# Substitutions in an antibody Fv directed at a bacterial thioredoxin family protein

The target was a bacterial thioredoxin family protein.

Target sequence: MNKNKLRIELLLASPPTGKCQKLLNMVESIKDEVDRDVKLDVYFAGSSNTKTPSEGYKKAVRSKRIRIPASFVNGEKFSEKKIPKKEDFINKISQY

Starting Fv (heavy chain H: and light chain L:, each numbered sequentially): VH: EVQLQQSGPDLVKPGASVKISCKTSGYIFTDDDLHWVKQSHGKSLEWIGGIDPEDGETSYNQKFKDKATMTVDKSSSTGYMELRSLTSEDSAVYYCTRNYWDIEKNQYISYWGQGTLVTVSS VL: DIQMTQTTSSLSASLGDRVTITCSASQGIKKNLNWYQQKPDGTVKLLIYYASTLQSGVPSRFSGSGSGTDYSLTISNLEPEDIATYYCQQDYGDPDTFGGGTKLEIK

All structures and binding effects described here were computed predictions, and none was measured.

## 1. L:Y49Q

The binder was modified through the framework substitution L:Y49Q, and its predicted affinity fell. A flexible amide replaced an aromatic ring, but neither version could be placed reliably on the target, so no contact explained the loss. The starting Fv remained the working design.

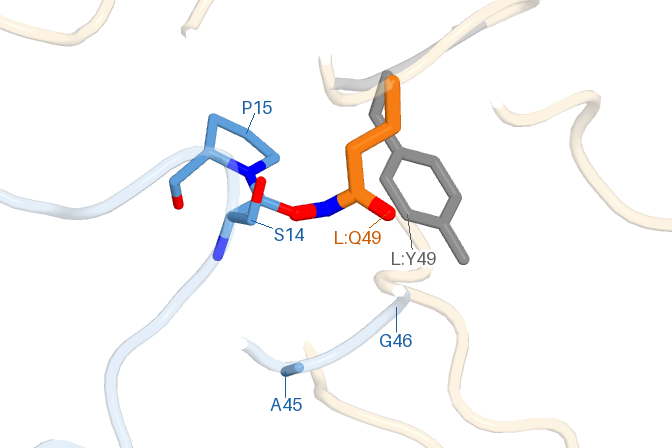
L:Y49Q is shown near target Ser14, Pro15, Ala45 and Gly46, with the old binder laid onto the new pose (old side chain gray, new orange, target residues blue). In every panel, a dashed line is a polar contact in that particular model; a bond that most other predictions lack is treated as absent in the text.

## 2. L:D91S

With L:D91S in CDR-L3, the modelled binder plausibly bound the target worse. Serine kept a polar group while removing the negative charge. The binding orientation was uncertain before and after, and the substitution was dropped.

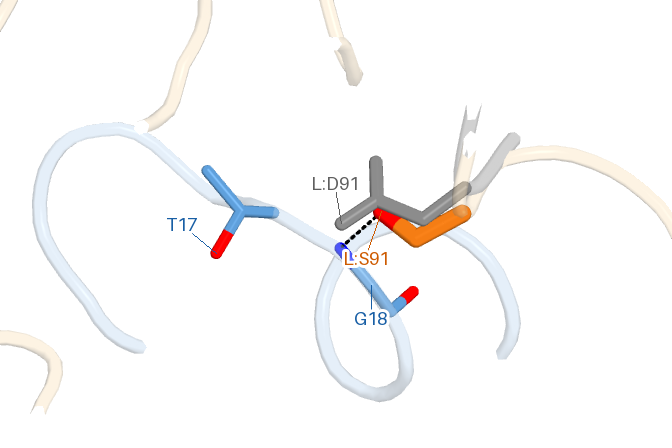
L:D91S is shown with target Thr17 and Gly18.

## 3. H:D32N

Introduced into CDR-H1, H:D32N was roughly neutral for predicted binding. The aspartate had no assignable contacts, and its uncharged counterpart only grazed target Lys81, consistent with a peripheral position. The working design was unchanged.

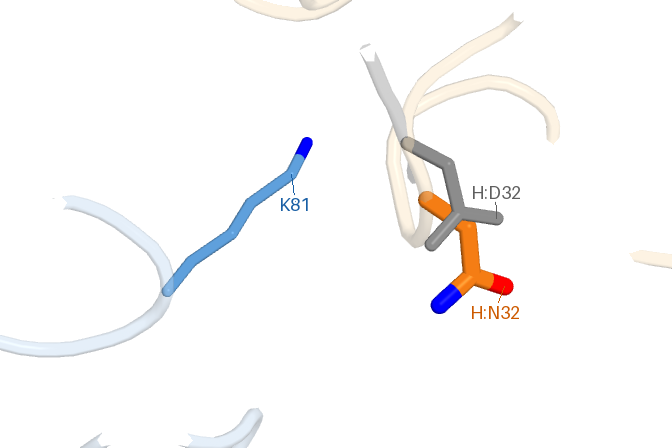
H:D32N is shown with target Lys81.

## 4. L:Y92D/L:D96F

Predicted binding strength for the L:Y92D/L:D96F variant seemed lower than for the working design. CDR-L3 exchanged a ring for an acid at one position and an acid for a ring at the other. Neither complex was well defined, and the effects could not be separated. Both substitutions were discarded.

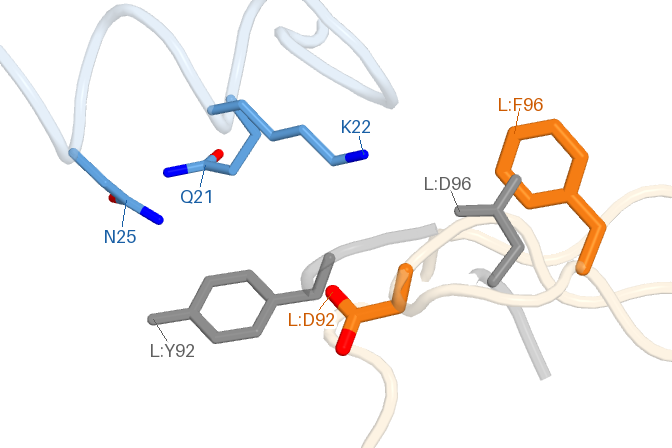
L:Y92D/L:D96F is shown with target Gln21, Lys22 and Asn25.

## 5. L:D91F

Modelling of L:D91F suggested poorer binding. A bulky hydrophobic ring replaced the short CDR-L3 acid without settling the Fv on the target, and L:Asp91 was retained.

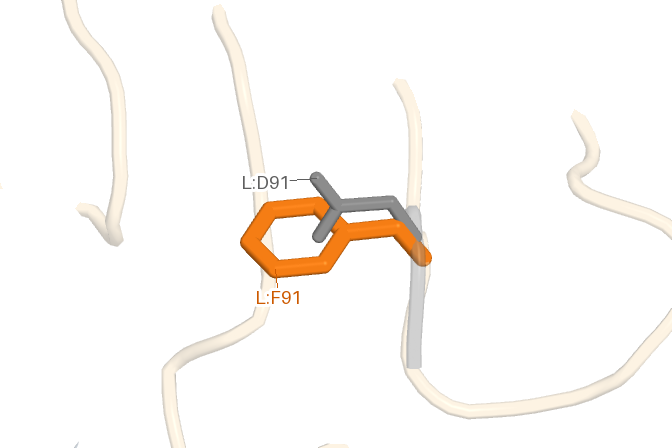
L:D91F is shown with the old binder laid onto the new pose and no target residue close enough to draw.

## 6. L:D91Y

The same position was modified through L:D91Y, and computed affinity fell. Tyrosine, unlike phenylalanine, offered a hydroxyl for hydrogen bonding, but the interface remained unresolved and the variant was set aside.

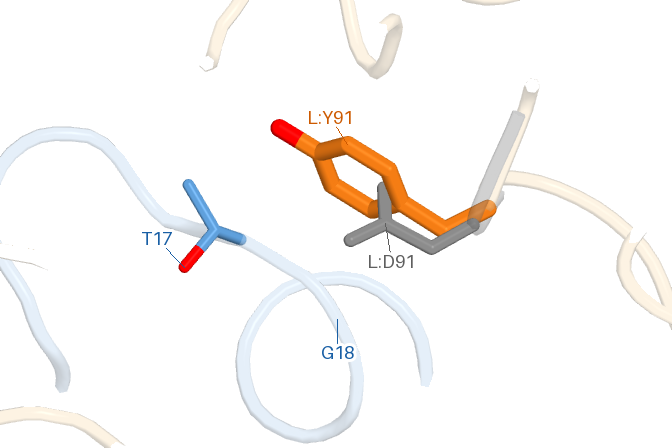
L:D91Y is shown with target Thr17 and Gly18.

## 7. L:D91G

With L:D91G in place, the binder was expected to bind worse. Removing the side chain again yielded no dependable contacts. Because small, polar and aromatic replacements had all fared worse, the carboxylate itself probably mattered, and L:Asp91 stayed.

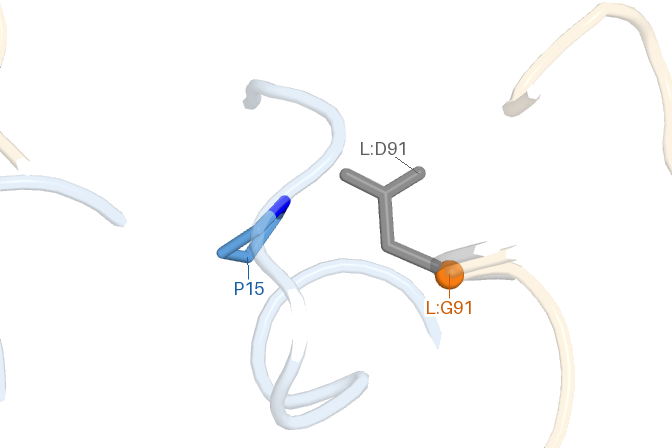
L:D91G is shown with target Pro15, the old binder laid onto the new pose.

## 8. L:N32K

Introduced into CDR-L1, L:N32K was a setback for predicted binding and was not kept. A long cationic side chain replaced a compact amide. With both placements uncertain, the cause could not be traced.

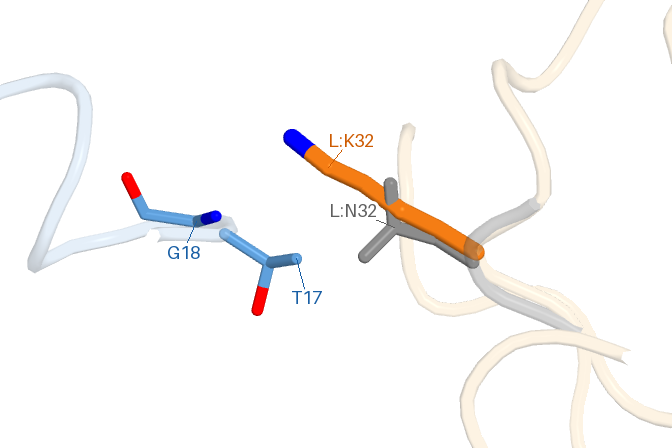
L:N32K is shown with target Thr17 and Gly18, the old binder laid onto the new pose.

## 9. L:Y50N

Computed binding for the L:Y50N variant seemed weaker than for the working design. CDR-L2 lost a broad aromatic surface, although its partners could not be identified in either model. The tyrosine was retained.

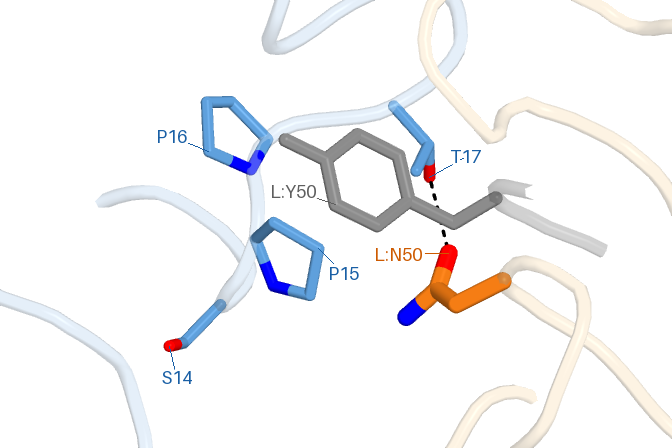
L:Y50N is shown with target Ser14, Pro15, Pro16 and Thr17.

## 10. L:Y50M/L:Y92S

Modelling of L:Y50M/L:Y92S suggested poorer binding, and the pair was dropped. The binding geometry stayed undetermined. Every variant lacking either of these CDR-L2 and CDR-L3 tyrosines had fared worse, hinting that the rings were useful, although L:Tyr92 had not been changed alone.

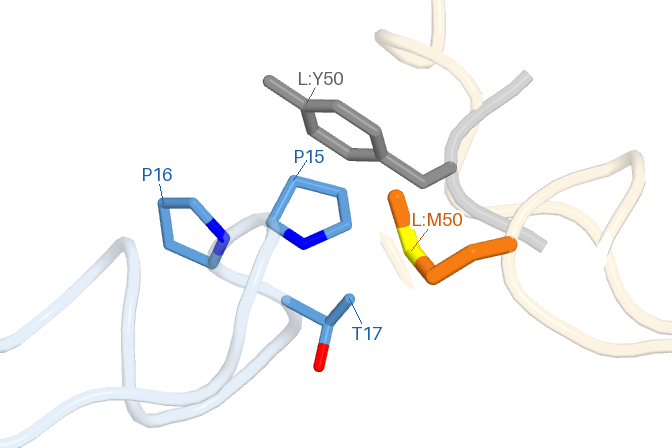
L:Y50M is shown with target Pro15, Pro16 and Thr17.

## 11. L:D96A

CDR-L3 was modified through L:D96A, and predicted affinity fell. Alanine removed a carboxylate, but neither structure was reliable enough to show what that group had contributed. The starting Fv was still the working design.

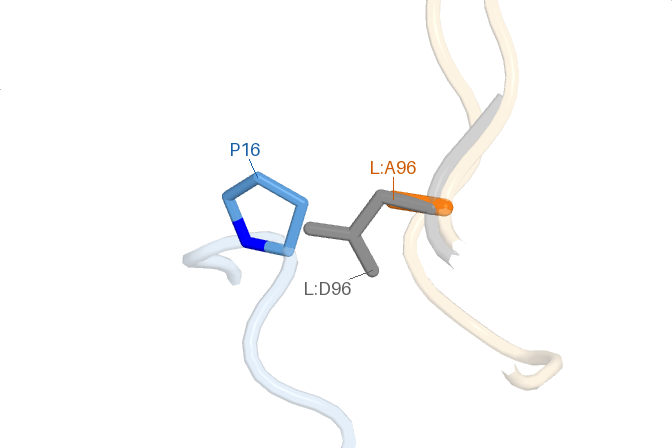
L:D96A is shown with target Pro16, the old binder laid onto the new pose.

## 12. H:I103R

With H:I103R in CDR-H3, the binder was predicted to bind far better. Whereas the isoleucine version had no settled orientation, H:Arg103 formed a hydrogen bond to the backbone of target Ile66. Arginine has the reach and the donor groups to engage a backbone carbonyl, which isoleucine's side chain cannot do, and this bond may have anchored the loop. The variant became the working design.

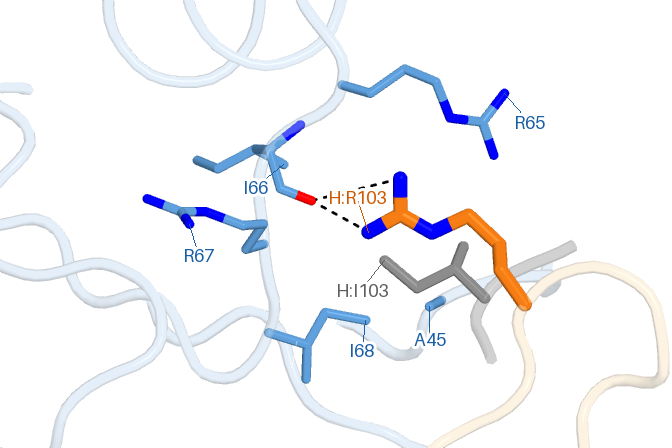
H:I103R is shown with target Ala45, Arg65, Ile66, Arg67 and Ile68.

## 13. H:E54Q/H:D55E

Introduced into CDR-H2, H:E54Q/H:D55E was a large setback for predicted binding. H:Glu54 had formed salt bridges with target Arg67 and Lys81, whereas H:Gln54 made no lasting contact. H:Glu55 preserved the bridge that H:Asp55 had made to target Lys82.

A new backbone hydrogen bond from H:Asp31 to target Lys81 and packing of H:Asp52 against target Lys82 did not compensate. Loss of the H:Glu54 charge was the likelier cause, though it was not tested alone. Neither substitution was kept.

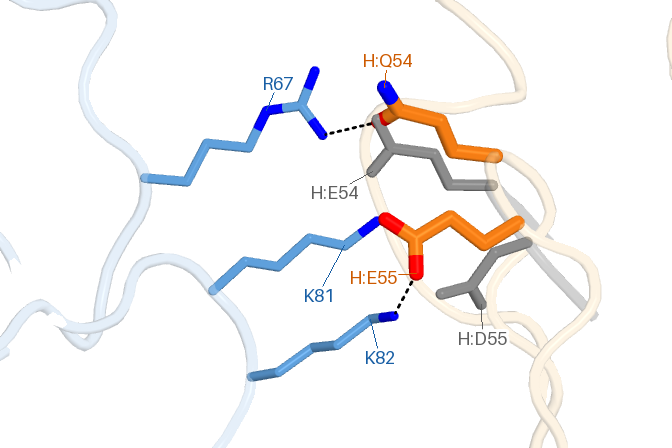
H:E54Q/H:D55E is shown with target Arg67, Lys81 and Lys82.

## 14. L:T53V/L:G93D

Predicted binding strength for the L:T53V/L:G93D variant seemed higher than for the working design. In CDR-L2, L:Val53 only brushed target Pro15, as the threonine had. In CDR-L3, L:Asp93 was as marginal to target Lys22 as the glycine before it. The contacts therefore did not explain the gain, although a nonpolar group near proline or an acid near lysine might have helped. Both substitutions were carried forward.

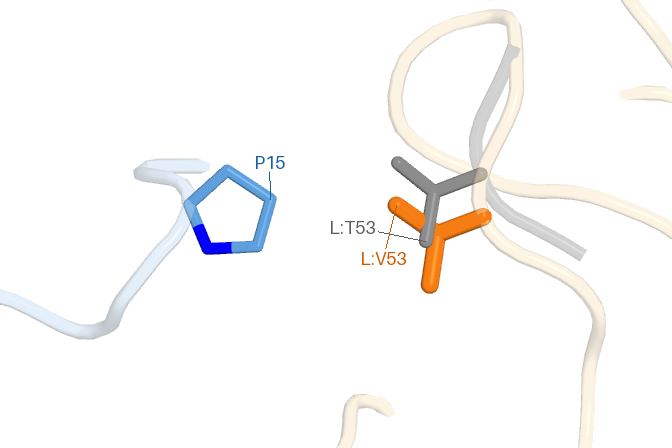
L:T53V is shown with target Pro15.

## 15. L:Y49Q

Modelling of L:Y49Q, now in the updated working design, again suggested poorer binding. L:Tyr49 had rested against target Pro15, whereas the glutamine lay against Thr17. H:Trp101 also lost its packing against target Ser14, and H:Arg103 its hydrogen bond to the target Ile66 backbone. Aromatic rings pair well with proline, and this framework contact may have helped hold CDR-H3 in register. The tyrosine stayed.

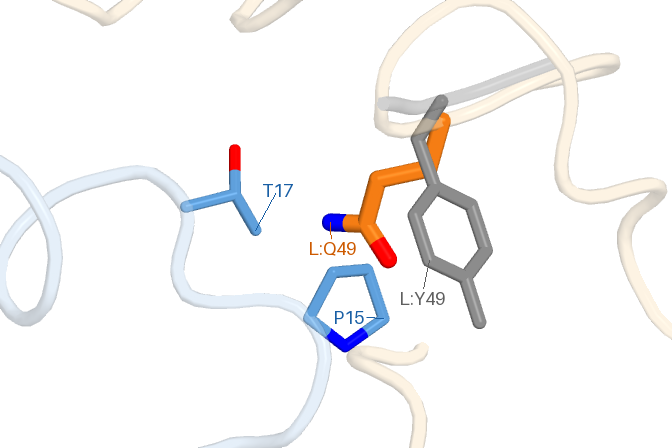
L:Y49Q is shown with target Pro15 and Thr17.

## 16. H:D55Y/L:Y92N

The binder was modified through H:D55Y/L:Y92N, and its computed affinity fell. In CDR-H2, the salt bridge from H:Asp55 to target Lys82 gave way to packing by tyrosine, and H:Asp52 lost its bridge to the same lysine. In CDR-L3, L:Asn92 kept the backbone hydrogen bond to target Asn25 but lost the ring's packing against Gln21 and Asn25.

L:Lys30 gained a hydrogen bond to target Asn25, which was apparently insufficient. The lost charge pairing, the lost packing or both could have been responsible, and the pair was discarded.

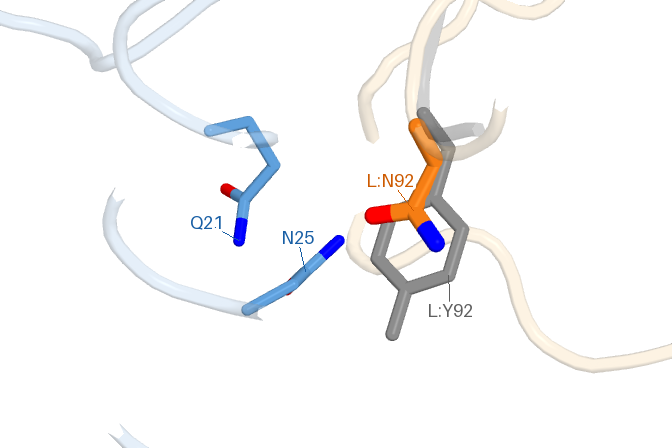
L:Y92N is shown with target Gln21 and Asn25.

## 17. H:W101Y/H:Y108L

With H:W101Y/H:Y108L in CDR-H3, the modelled binder plausibly bound better. H:Trp101 had lain against target Ala13 and Ser14. H:Tyr101 kept the Ala13 contact, reached target Ile68 and hydrogen-bonded to the Ser14 backbone, while H:Arg103 gained packing against target Ala45. H:Leu108, like the tyrosine it replaced, only skimmed target Thr17.

The contacts pointed to H:Tyr101, a smaller ring carrying a hydroxyl, as the likelier contributor, but no variant isolated it. Both substitutions were kept.

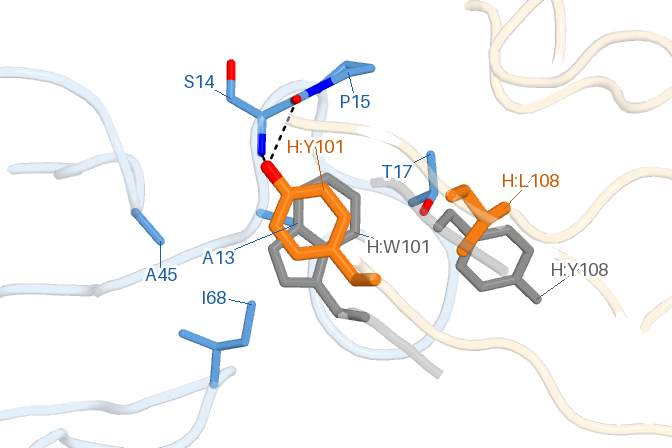
H:W101Y/H:Y108L is shown with target Ala13, Ser14, Pro15, Thr17, Ala45 and Ile68.

## Final design and target preferences

Variant 17 was the best design overall, carrying H:W101Y/H:I103R/H:Y108L and L:T53V/L:G93D. It was predicted to bind far better than the starting Fv, through a confidently modelled interface.

Final sequence: VH: EVQLQQSGPDLVKPGASVKISCKTSGYIFTDDDLHWVKQSHGKSLEWIGGIDPEDGETSYNQKFKDKATMTVDKSSSTGYMELRSLTSEDSAVYYCTRNYYDREKNQLISYWGQGTLVTVSS VL: DIQMTQTTSSLSASLGDRVTITCSASQGIKKNLNWYQQKPDGTVKLLIYYASVLQSGVPSRFSGSGSGTDYSLTISNLEPEDIATYYCQQDYDDPDTFGGGTKLEIK

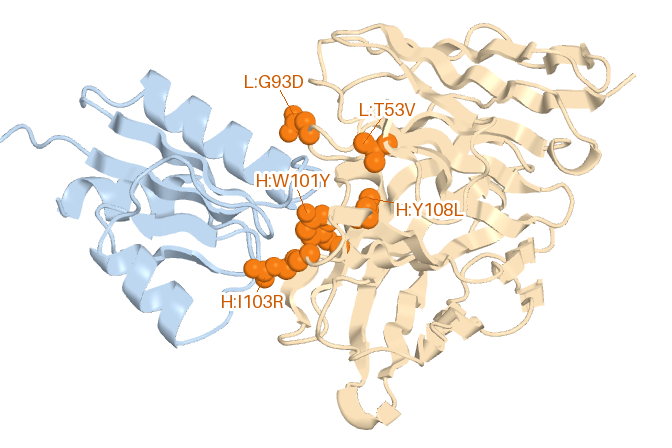
The final complex is shown with the target in pale blue, the binder in pale orange and side chains differing from the start as orange spheres.

The predictions favored acidic side chains facing this largely basic site. In CDR-H2, H:Asp52, H:Glu54, H:Asp55 and H:Glu57 formed a salt-bridge network with target Arg67, Lys81 and Lys82. H:Asp33 paired with target Lys19, H:Glu104 with target Arg65, and L:Asp94 and L:Asp96 with target Lys22. The polarity was reversed where L:Lys30 met target Glu28.

They also favored side chains able to hydrogen-bond to the backbone of the target's loops: H:Arg103 to Ile66, H:Tyr101 to Ser14 and L:Asp91 to Gly18. The arginine gave the only large predicted gain, even though it lay near the like charge of target Arg65 in the final model.

Tyrosines suited the uncharged surfaces, with L:Tyr49 and L:Tyr50 against target Pro15, H:Tyr101 against target Ala13 and Ile68, and L:Tyr92 against the target helix at Gln21 and Asn25. The amide of L:Asn32 also hydrogen-bonded to target Gln21.

The predictions disfavored replacing L:Asp91, L:Asp96, L:Tyr49 or L:Tyr50, and putting lysine in place of L:Asn32. On the less direct evidence of paired substitutions, they also argued against removing the ring of L:Tyr92 or the charge of H:Glu54 or H:Asp55.